A nanobody against an Archangium 3-oxoacyl-ACP reductase

The target was a 3-oxoacyl-ACP reductase from Archangium, a type of enzyme known from fatty acid synthesis. Its site consisted largely of loops, bordered by helices and strands, and mixed charged and nonpolar side chains. All structures and binding outcomes here were computed, and none was measured.

Target sequence: MKVSELKVVVTGAAGGLGRHFCLSLCREGASVAAVDLNADGLTSLARDAEGLPGKLRTYSADVTRPEDTGEVVRRAQAELGPLNGLVNNAGIARDGRLLKVDERREEVLRMPREQWQKVLDVNLTGPFYMAREVAAAMVESKTRPGIIINISSISRHGIVGQANYSAAKAGVAVSSRVWAQELAPFGIRVVAIAPGFVRTGLIGVMSQEALEDVVSRVPMARLGEPEEIYAGLRFSIECDYFNGRCLDIDGGLGV

Starting nanobody, numbered sequentially along the chain: QVQLVESGGGLVQAGGSLRLSCAVSGRTFSDYDMGWFRQAPGKEREFVAGISWDGDRTYVADSAKGRFTISRDNAKNSVYLQMDSLKPEDTALYYCAAFDFTGIPGLFFIDGSVYWGQGTQVTVSS

In silico complex, binder last:
């Protein structure tokens, strides 16, 4: 597929990697439906996209609500034409351990259900809703070829303090393999991208000590840049034989 | 829609103290990691301090360590910055921020979007 022919939904679009994906896709001529809960962030994104070769439309929506995901797909098709792509990028972290021992109070604190469930709702169930709605729309409109890209993480292999996040990110990687097989008859590829530690946001708010710790774990001795993850996104779009796999972009980090 | 309103800025002599407050309205306050940023004239906006959604973890920039303390009161939907031992180089417009997504613990990767307040001016005279 060519990036310039994409009519693609990107979730988590208001900031971080999602913002970079939206702008980079627009620079290469894609039509982008940018989805996020943060309306001010979407307005800022739309302003930054002005004058780029592609098109961008914004949709304030909660990916954990199935009615929202159906409505976004309907509206995006009305405004941009038949969709042929999805980037499931929305995600949150509510890191914590299974147990926390408070020796002063002699208490064993448990990870609350809400901390666990909220991460699964956004990072696992949301991608399912979006993939279902976009894939169904492509089949119904007989749009092919199509591409679904799920943003996983190096954490899919397990990181201490991230059992909820790791479970969700492992789940989207596994689901990508399953959906690739199921959707192949319709000309739809499904892949995952697993970033490592990436310099996102306006601020590298790391202490020097925390930065040195992270860098020491990465064989390439640096953070990745958002554009390096986008290179993987572009490869996934353009390589028509790449399907049902997870592309690790992590500087050689082993977890 | 999340709205943030800072207060408590003003003029103070070097060595003095101020306490900044940020009132948060709109969405559930306890869903957000919170932070304070500052911007001096002609400089980039920089991180000052952050506090996790549950208040369990705090992070303070090297320039403010030992002098500034961040706290939150989820019952009052408020976040605070206690600034002690103020220096003239602390003069800036101070912004409250709410993070729609959290970063990795200890790494402060802010992936996602940020809601900003309007800012409150802090001026430290020599």
């Amino acid at each position: 597929m060519k990036v310039s022919e994409l009519k693609v939904v990107v979730t988590g679009a208001a900031g971080g990697l999602g913002r970079h994906f939206c702008l980079s896709l627009c620079r290469e001529g894609a039509s982008v439906a940018a989805v996020d809960l943060n309306a001010d962030g979407l307005t800022s994104l739309a302003r930054d996209a002005e004058g780029l070769p592609g098109k961008l439309r914004t949709y304030s929506a909660d990916v954990t609500r199935p009615e929202d995901t159906g409505e976004v797909v309907r509206r995006a098709q009305a405004e941009l034409g038949p969709l042929n792509g999805l980037v499931n990028n929305a995600g949150i972290a509510r890191d914590g351990r299974l147990l926390k021992v408070d020796e002063r109070r002699e208490e064993v604190l448990r990870m609350p259900r809400e901390q666990w469930q909220k991460v699964l709702d956004v990072n696992l169930t949301g991608p399912f809703y979006m993939a279902r709605e976009v894939a169904a729309a492509m089949v119904e409109s007989k749009t092919r070829p199509g591409i679904i890209i799920n943003i996983s993480s190096i954490s899919r292999h397990g990181i201490v303090g991230q059992a909820n996040y790791s479970a969700a990110k492992a789940g989207v990687a596994v689901s990508s393999r399953v959906w690739a097989q199921e959707l192949a008859p319709f000309g739809i590829r499904v892949v995952a991208i697993a970033p490592g530690f990436v310099r996102t946001g306006l601020i590298g708010v790391m202490s020097q000590e925390a930065l040195e710790d992270v860098v020491s774990r990465v064989p390439m001795a640096r953070l990745g840049e958002p554009e390096e993850i986008y290179a993987g996104l572009r490869f996934s779009i353009e390589c028509d034989y790449f399907n049902g796999r997870c592309l690790d972009i992590d500087g050689g980090l082993g977890v | 829609q999340v709205q943030l309103v800072e207060s408590g800025g003003g003029l103070v002599q070097a060595g003095g103290s101020l306490r900044l407050s940020c009132a948060v309205s709109g969405r559930t306050f306890s869903d957000y990691d919170m932070g304070w940023f500052r911007q001096a004239p002609g400089k980039e906006r920089e991180f000052v301090a952050g506090i996790s959604w549950d208040g369990d973890r705090t992070y303070v920039a090297d320039s403010a360590k030992g002098r500034f303390t961040i706290s939150r009161d989820n019952a009052k939907n408020s976040v605070y910055l206690q600034m002690d031992s103020l220096k003239p180089e602390d003069t800036a417009l101070y912004y409250c921020a709410a993070f729609d997504f959290t970063g990795i613990p200890g790494l402060f990767f802010i992936d996602g979007s940020v809601y900003w307040g309007q800012g409150t001016q802090v001026t430290v005279s020599s």

At the start, the nanobody's Asp31 in CDR1 and Asp56 in CDR2 formed salt bridges with target Lys118 and Lys100, while its Trp53 lay against target Arg94 and Gln115. CDR3 supplied most other contacts. Each candidate was made from, and compared with, the best design so far, called the parent.

The first candidate, I110E in CDR3, was predicted to impair binding. The original isoleucine had only grazed target Thr200. The glutamate variant could not be placed reliably, so the contacts offered no explanation, and the parent was kept.

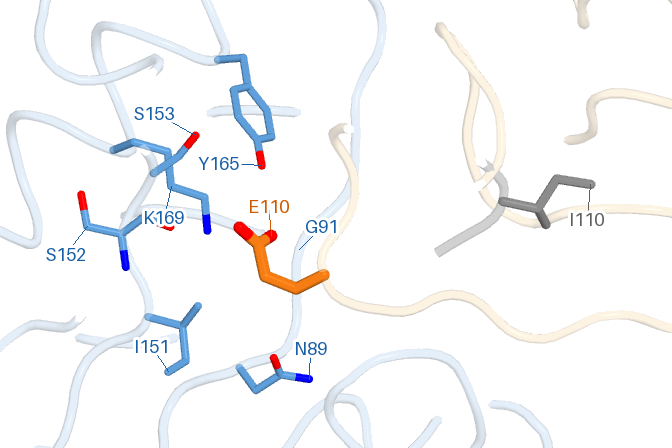
I110E overlaid on the parent's pose near target Tyr165 and Lys169, with the old side chain gray, the new one orange and target residues blue. Here and below, any dashes link polar atoms that lie close in one sampled model; only those that persist from model to model count as bonds in the text.

With Y115T, also in CDR3, predicted affinity decreased. The tyrosine had rested against target Asn38, a contact that the shorter threonine might struggle to make, although its pose was too uncertain to tell. The change was dropped.

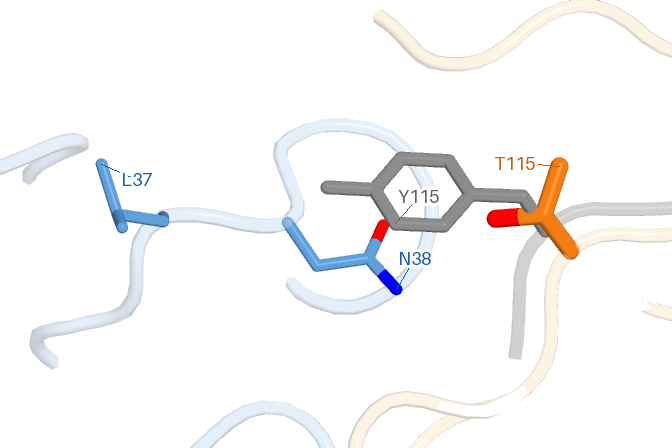
Y115T beside target Leu37 and Asn38.

The CDR3 pair P105S/D111G was predicted to bind worse. Pro105 had brushed target Asp95, and Asp111 had hydrogen-bonded to the backbone of target Leu17. Both replacements could loosen the loop, but no dependable pose emerged, and neither was kept.

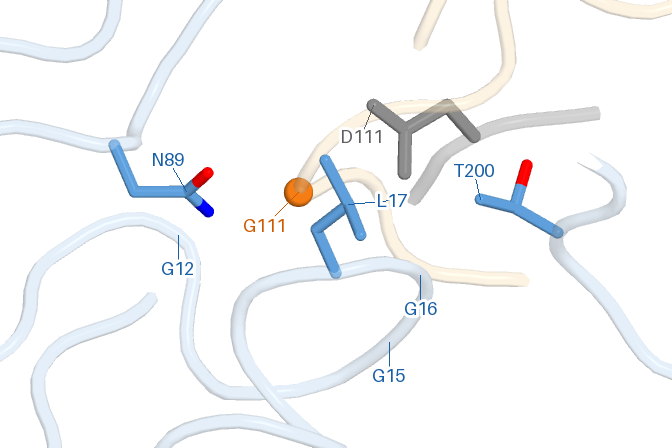
D111G overlaid on the parent's pose near target Gly16, Leu17 and Thr200.

D100N, in CDR3, increased predicted affinity. The aspartate had sat close to target Asp36, like charge against like. Asparagine, similar in size but neutral, packed against target Ile92 and hydrogen-bonded to Arg94. Relief of the repulsion probably contributed, and this candidate became the parent.

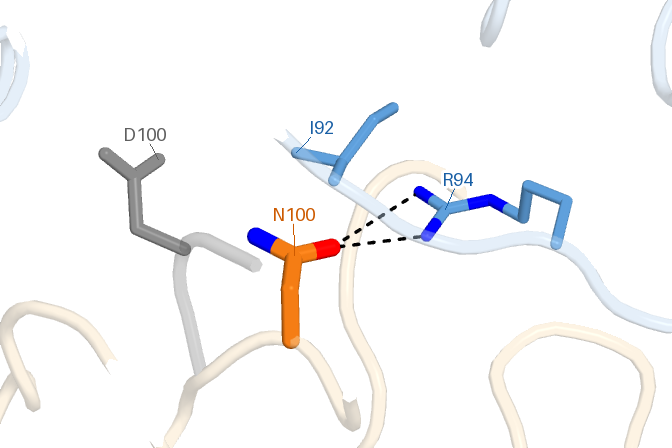
D100N beside target Ile92 and Arg94, with the old binder overlaid on the new pose.

T102R/G103I/D111I, all in CDR3, was predicted to be advantageous. Thr102 had scarcely reached target Ala93, whereas arginine formed a salt bridge with target Asp95 and lay along Gln162 and Tyr165. Ile111 replaced the aspartate's by then marginal contacts with nonpolar packing on target Ile92 and Ala93. Ile103 lost the glycine's backbone hydrogen bond to target Gln162 and found no lasting partner, while the nanobody's Gly106 gained one to the backbone of target Met206. Credit could not be divided among the changes, and all three were carried forward.

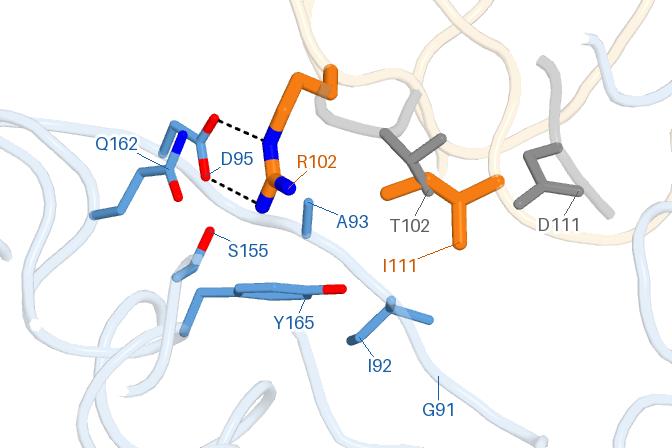
T102R and D111I among target Ile92, Ala93, Asp95, Gln162 and Tyr165.

For R27S/I111R/Y115S, predicted affinity fell sharply. Arg27, in CDR1, had only skimmed target Leu37 and Asp62, but Ile111 had covered target Ile92 and Ala93, and Tyr115 had leaned on Asn38. A charge on that nonpolar patch and the loss of the ring were both plausible causes. Without a trustworthy pose the question stayed open, and the parent stood.

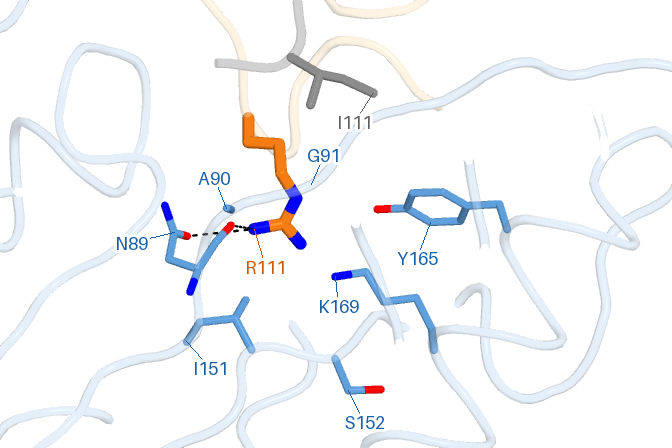
I111R near target Gly91, Tyr165 and Lys169.

N100Y/R102T/I111L was predicted to be tolerated, with essentially no change in affinity. Tyr100 still packed on target Ile92, and Leu111 on Ile92 and Ala93. Thr102 exchanged the salt bridge for hydrogen bonds to target Asp95 and Gln162. Elsewhere, the nanobody's Ile103 backbone bonded to target Asp95, and its Asp31 paired with target Arg94 but came near Glu114. Gains and losses may have cancelled, and the parent was retained.

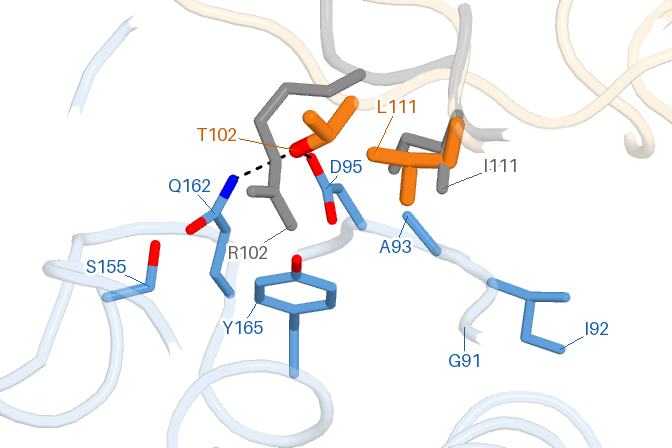
R102T and I111L beside target Ile92, Ala93, Asp95 and Gln162.

The CDR3 pair F108L/F109W was predicted to improve binding. Phe108 had contacted target Gly204 and Met206, with a backbone hydrogen bond to the former, while leucine only grazed Leu202. At 109, packing moved from target Phe197 and Ile203 to Val198 and Leu202, a nonpolar surface suited to a broad indole ring. The nanobody's Leu107 also settled against target Ala210, and its Tyr115 bonded to the Asn38 backbone. The benefit may have come from this wider rearrangement, and both changes entered the parent.

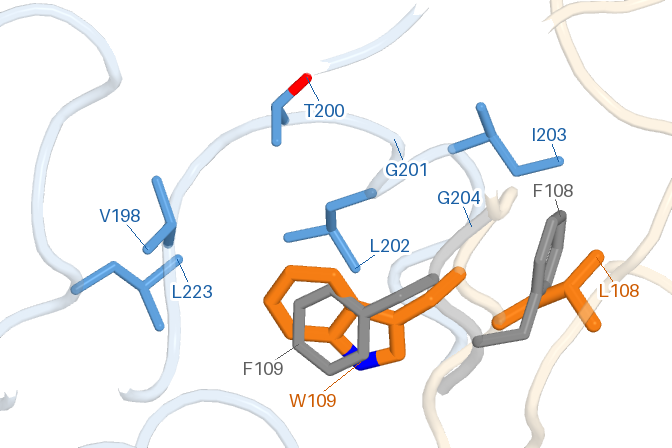
F108L and F109W beside target Val198, Leu202, Ile203 and Gly204.

On its own, R102T was predicted to be severely damaging. The salt bridge to target Asp95 and packing on Tyr165 gave way to a hydrogen bond with the Ala93 backbone. The pose shifted, and the nanobody's Asn100, Leu107 and Tyr115 lost their respective contacts with target Ala93, Ala210 and the Asn38 backbone. Arginine apparently anchored this version of the loop, and it stayed. Threonine's earlier tolerance presumably depended on its different neighbours, with which it had still reached Asp95.

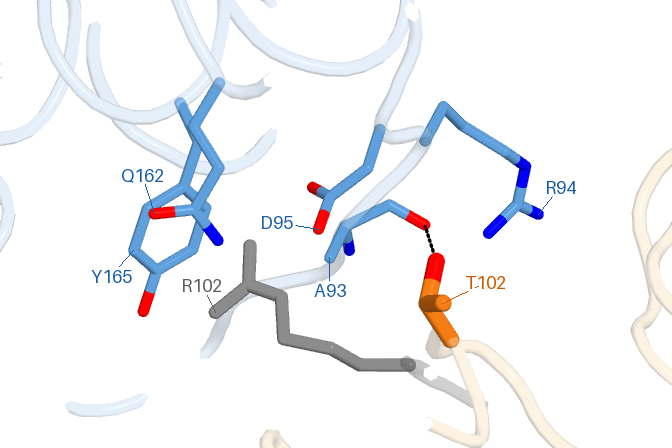
R102T beside target Ala93, Asp95 and Tyr165.

Predicted affinity decreased with N100L/G106S. Leucine preserved packing on target Ile92, but its side chain could not replace the asparagine's hydrogen bond to the Ala93 backbone. Ser106, like the glycine, made only glancing contacts around target Ala210. The nanobody's Pro105 and Leu108 gained packing, while Leu107 left target Ala210 and Tyr115 lost its hydrogen bond. Either change could have been responsible, and both were discarded.

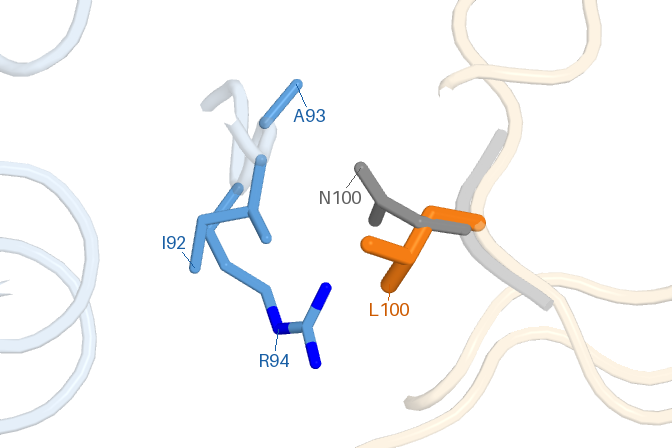
N100L beside target Ile92, Ala93 and Arg94.

D31N/S113G/Y115F was predicted to bind much worse. Asn31 kept the backbone hydrogen bond to target Arg94 but lost the salt bridge to Lys118. Gly113 gave up the serine's packing on target Ala14 and hydrogen bond to Asn38. Phe115 packed on target Leu37 and Asn38 but no longer bonded to the Asn38 backbone, and the nanobody's Gln1 lost its bond to target Ala39. Together these polar losses probably outweighed the new packing, so the parent remained.

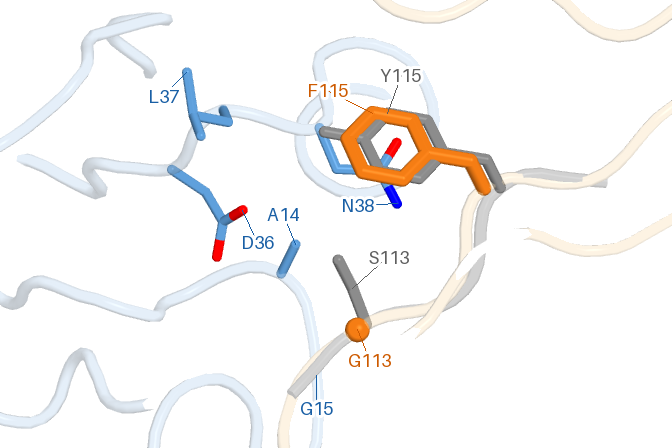
S113G and Y115F beside target Ala14, Leu37 and Asn38.

L108Y/I111V/S113R brought a large drop in predicted affinity. Leu108 had lightly touched target Leu202, Ile111 had rested on Ala93, and Ser113 had fitted against Ala14 and Asn38. Arginine may have been too bulky for the serine's place, but the complex could not be modelled with confidence, and the set was rejected.

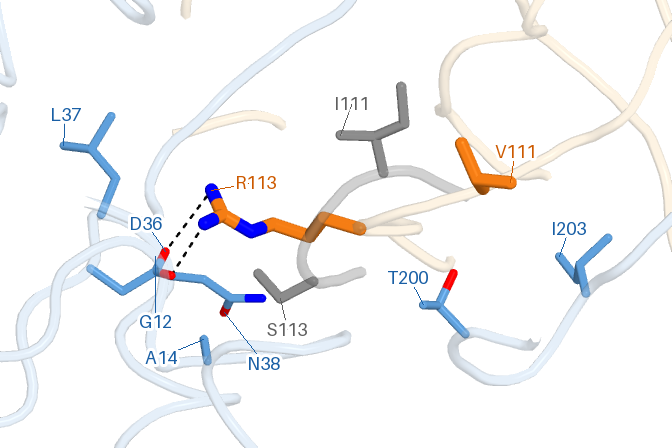
S113R and I111V near target Ala14, Asp36, Asn38 and Thr200.

D56G/R102K/L107F was predicted to weaken binding. Glycine removed the CDR2 salt bridge to target Lys100. Lys102, although still positive, contacted target Ala93, Gln162 and Tyr165 without pairing with Asp95. Phe107 packed on target Met206 and Val214 instead of Ala210. The lost charge pairs were a likely cause, and none of the changes was adopted.

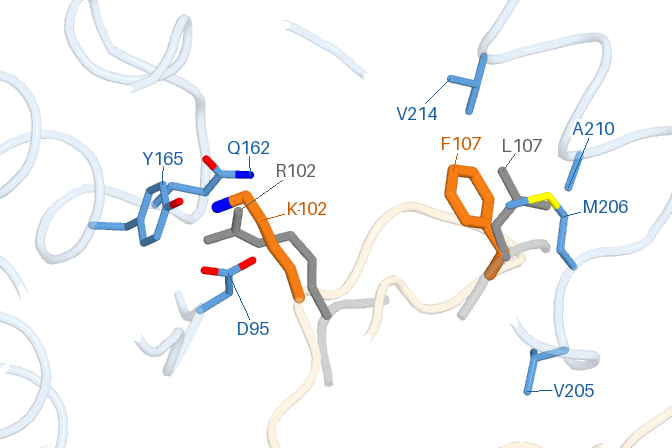
R102K and L107F near target Asp95, Gln162, Tyr165, Met206 and Val214.

L107I left predicted affinity about the same. Isoleucine kept the leucine's contact with target Ala210 and extended it to Leu211 and Val214. This nonpolar surface seemed to accept either isomer, with no evident reward for the extra contact, and leucine was kept.

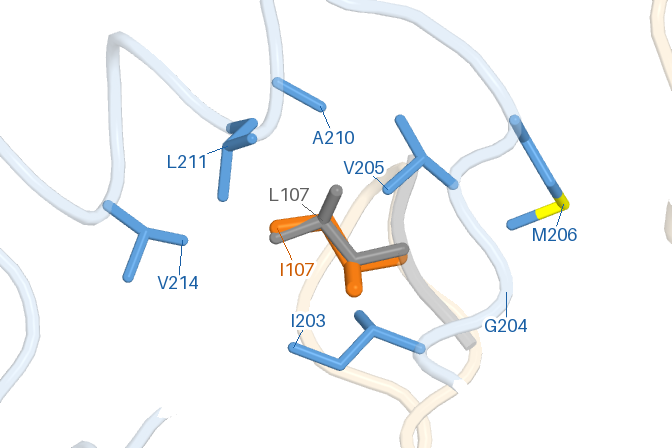
L107I beside target Ala210, Leu211 and Val214.

G106M/W109H was predicted to impair binding greatly. Methionine packed on target Phe197, whereas the glycine had hovered by Ser207 and Ala210. The smaller, more polar histidine left the tryptophan's site on target Val198 and Leu202 and hydrogen-bonded to Tyr165. The pose moved, breaking the contacts of the nanobody's Trp53 with target Arg94, Asn100 with Ala93 and Arg102 with Asp95. Either change might have displaced the loop, and the parent was kept.

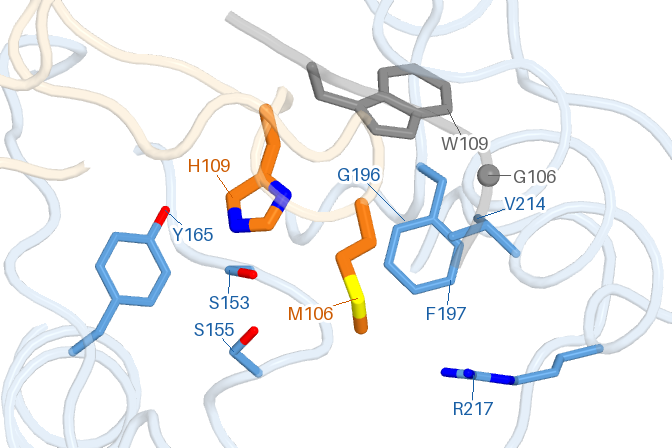
G106M and W109H near target Tyr165, Phe197 and Val214, with the old binder overlaid on the new pose.

The best design overall carried D100N/T102R/G103I/F108L/F109W/D111I. It had a confidently modelled interface and was predicted to bind far better than the starting nanobody.

Final sequence: QVQLVESGGGLVQAGGSLRLSCAVSGRTFSDYDMGWFRQAPGKEREFVAGISWDGDRTYVADSAKGRFTISRDNAKNSVYLQMDSLKPEDTALYYCAAFNFRIIPGLLWIIGSVYWGQGTQVTVSS

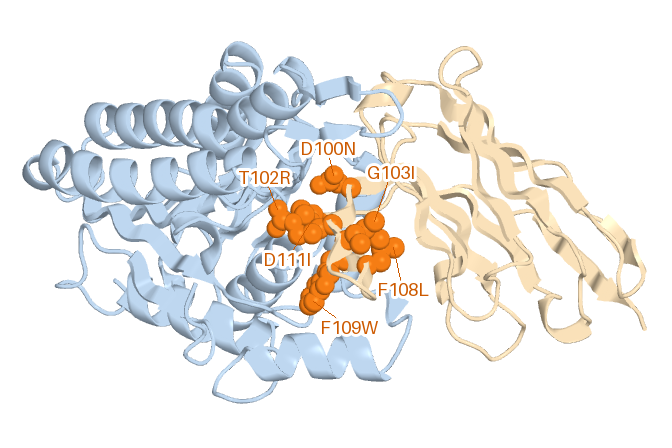
The final complex, with the target pale blue, the nanobody pale orange and side chains that differ from the start shown as orange spheres.

For this target, the predictions favored a CDR3 combining polar anchors with nonpolar packing. The clearest evidence, from single changes, supported neutral asparagine at nanobody position 100 near target Asp36 and Ile92, arginine at 102 against Asp95, and tyrosine at 115 on Asn38. Leucine or isoleucine served at 107, facing target Ala210. Combined changes suggested tryptophan at 109 on target Val198 and Leu202, isoleucine or leucine at 111 by Ala93, a small hydrogen-bonding residue at 113 by Asn38, and aspartates at 31 and 56 opposite the target's lysines. The predictions argued against acidic residues at 100 or 110 and threonine at 115 or, in the final loop, at 102. More tentatively, they disfavored arginine at 111 or 113 and anything larger than glycine at 106.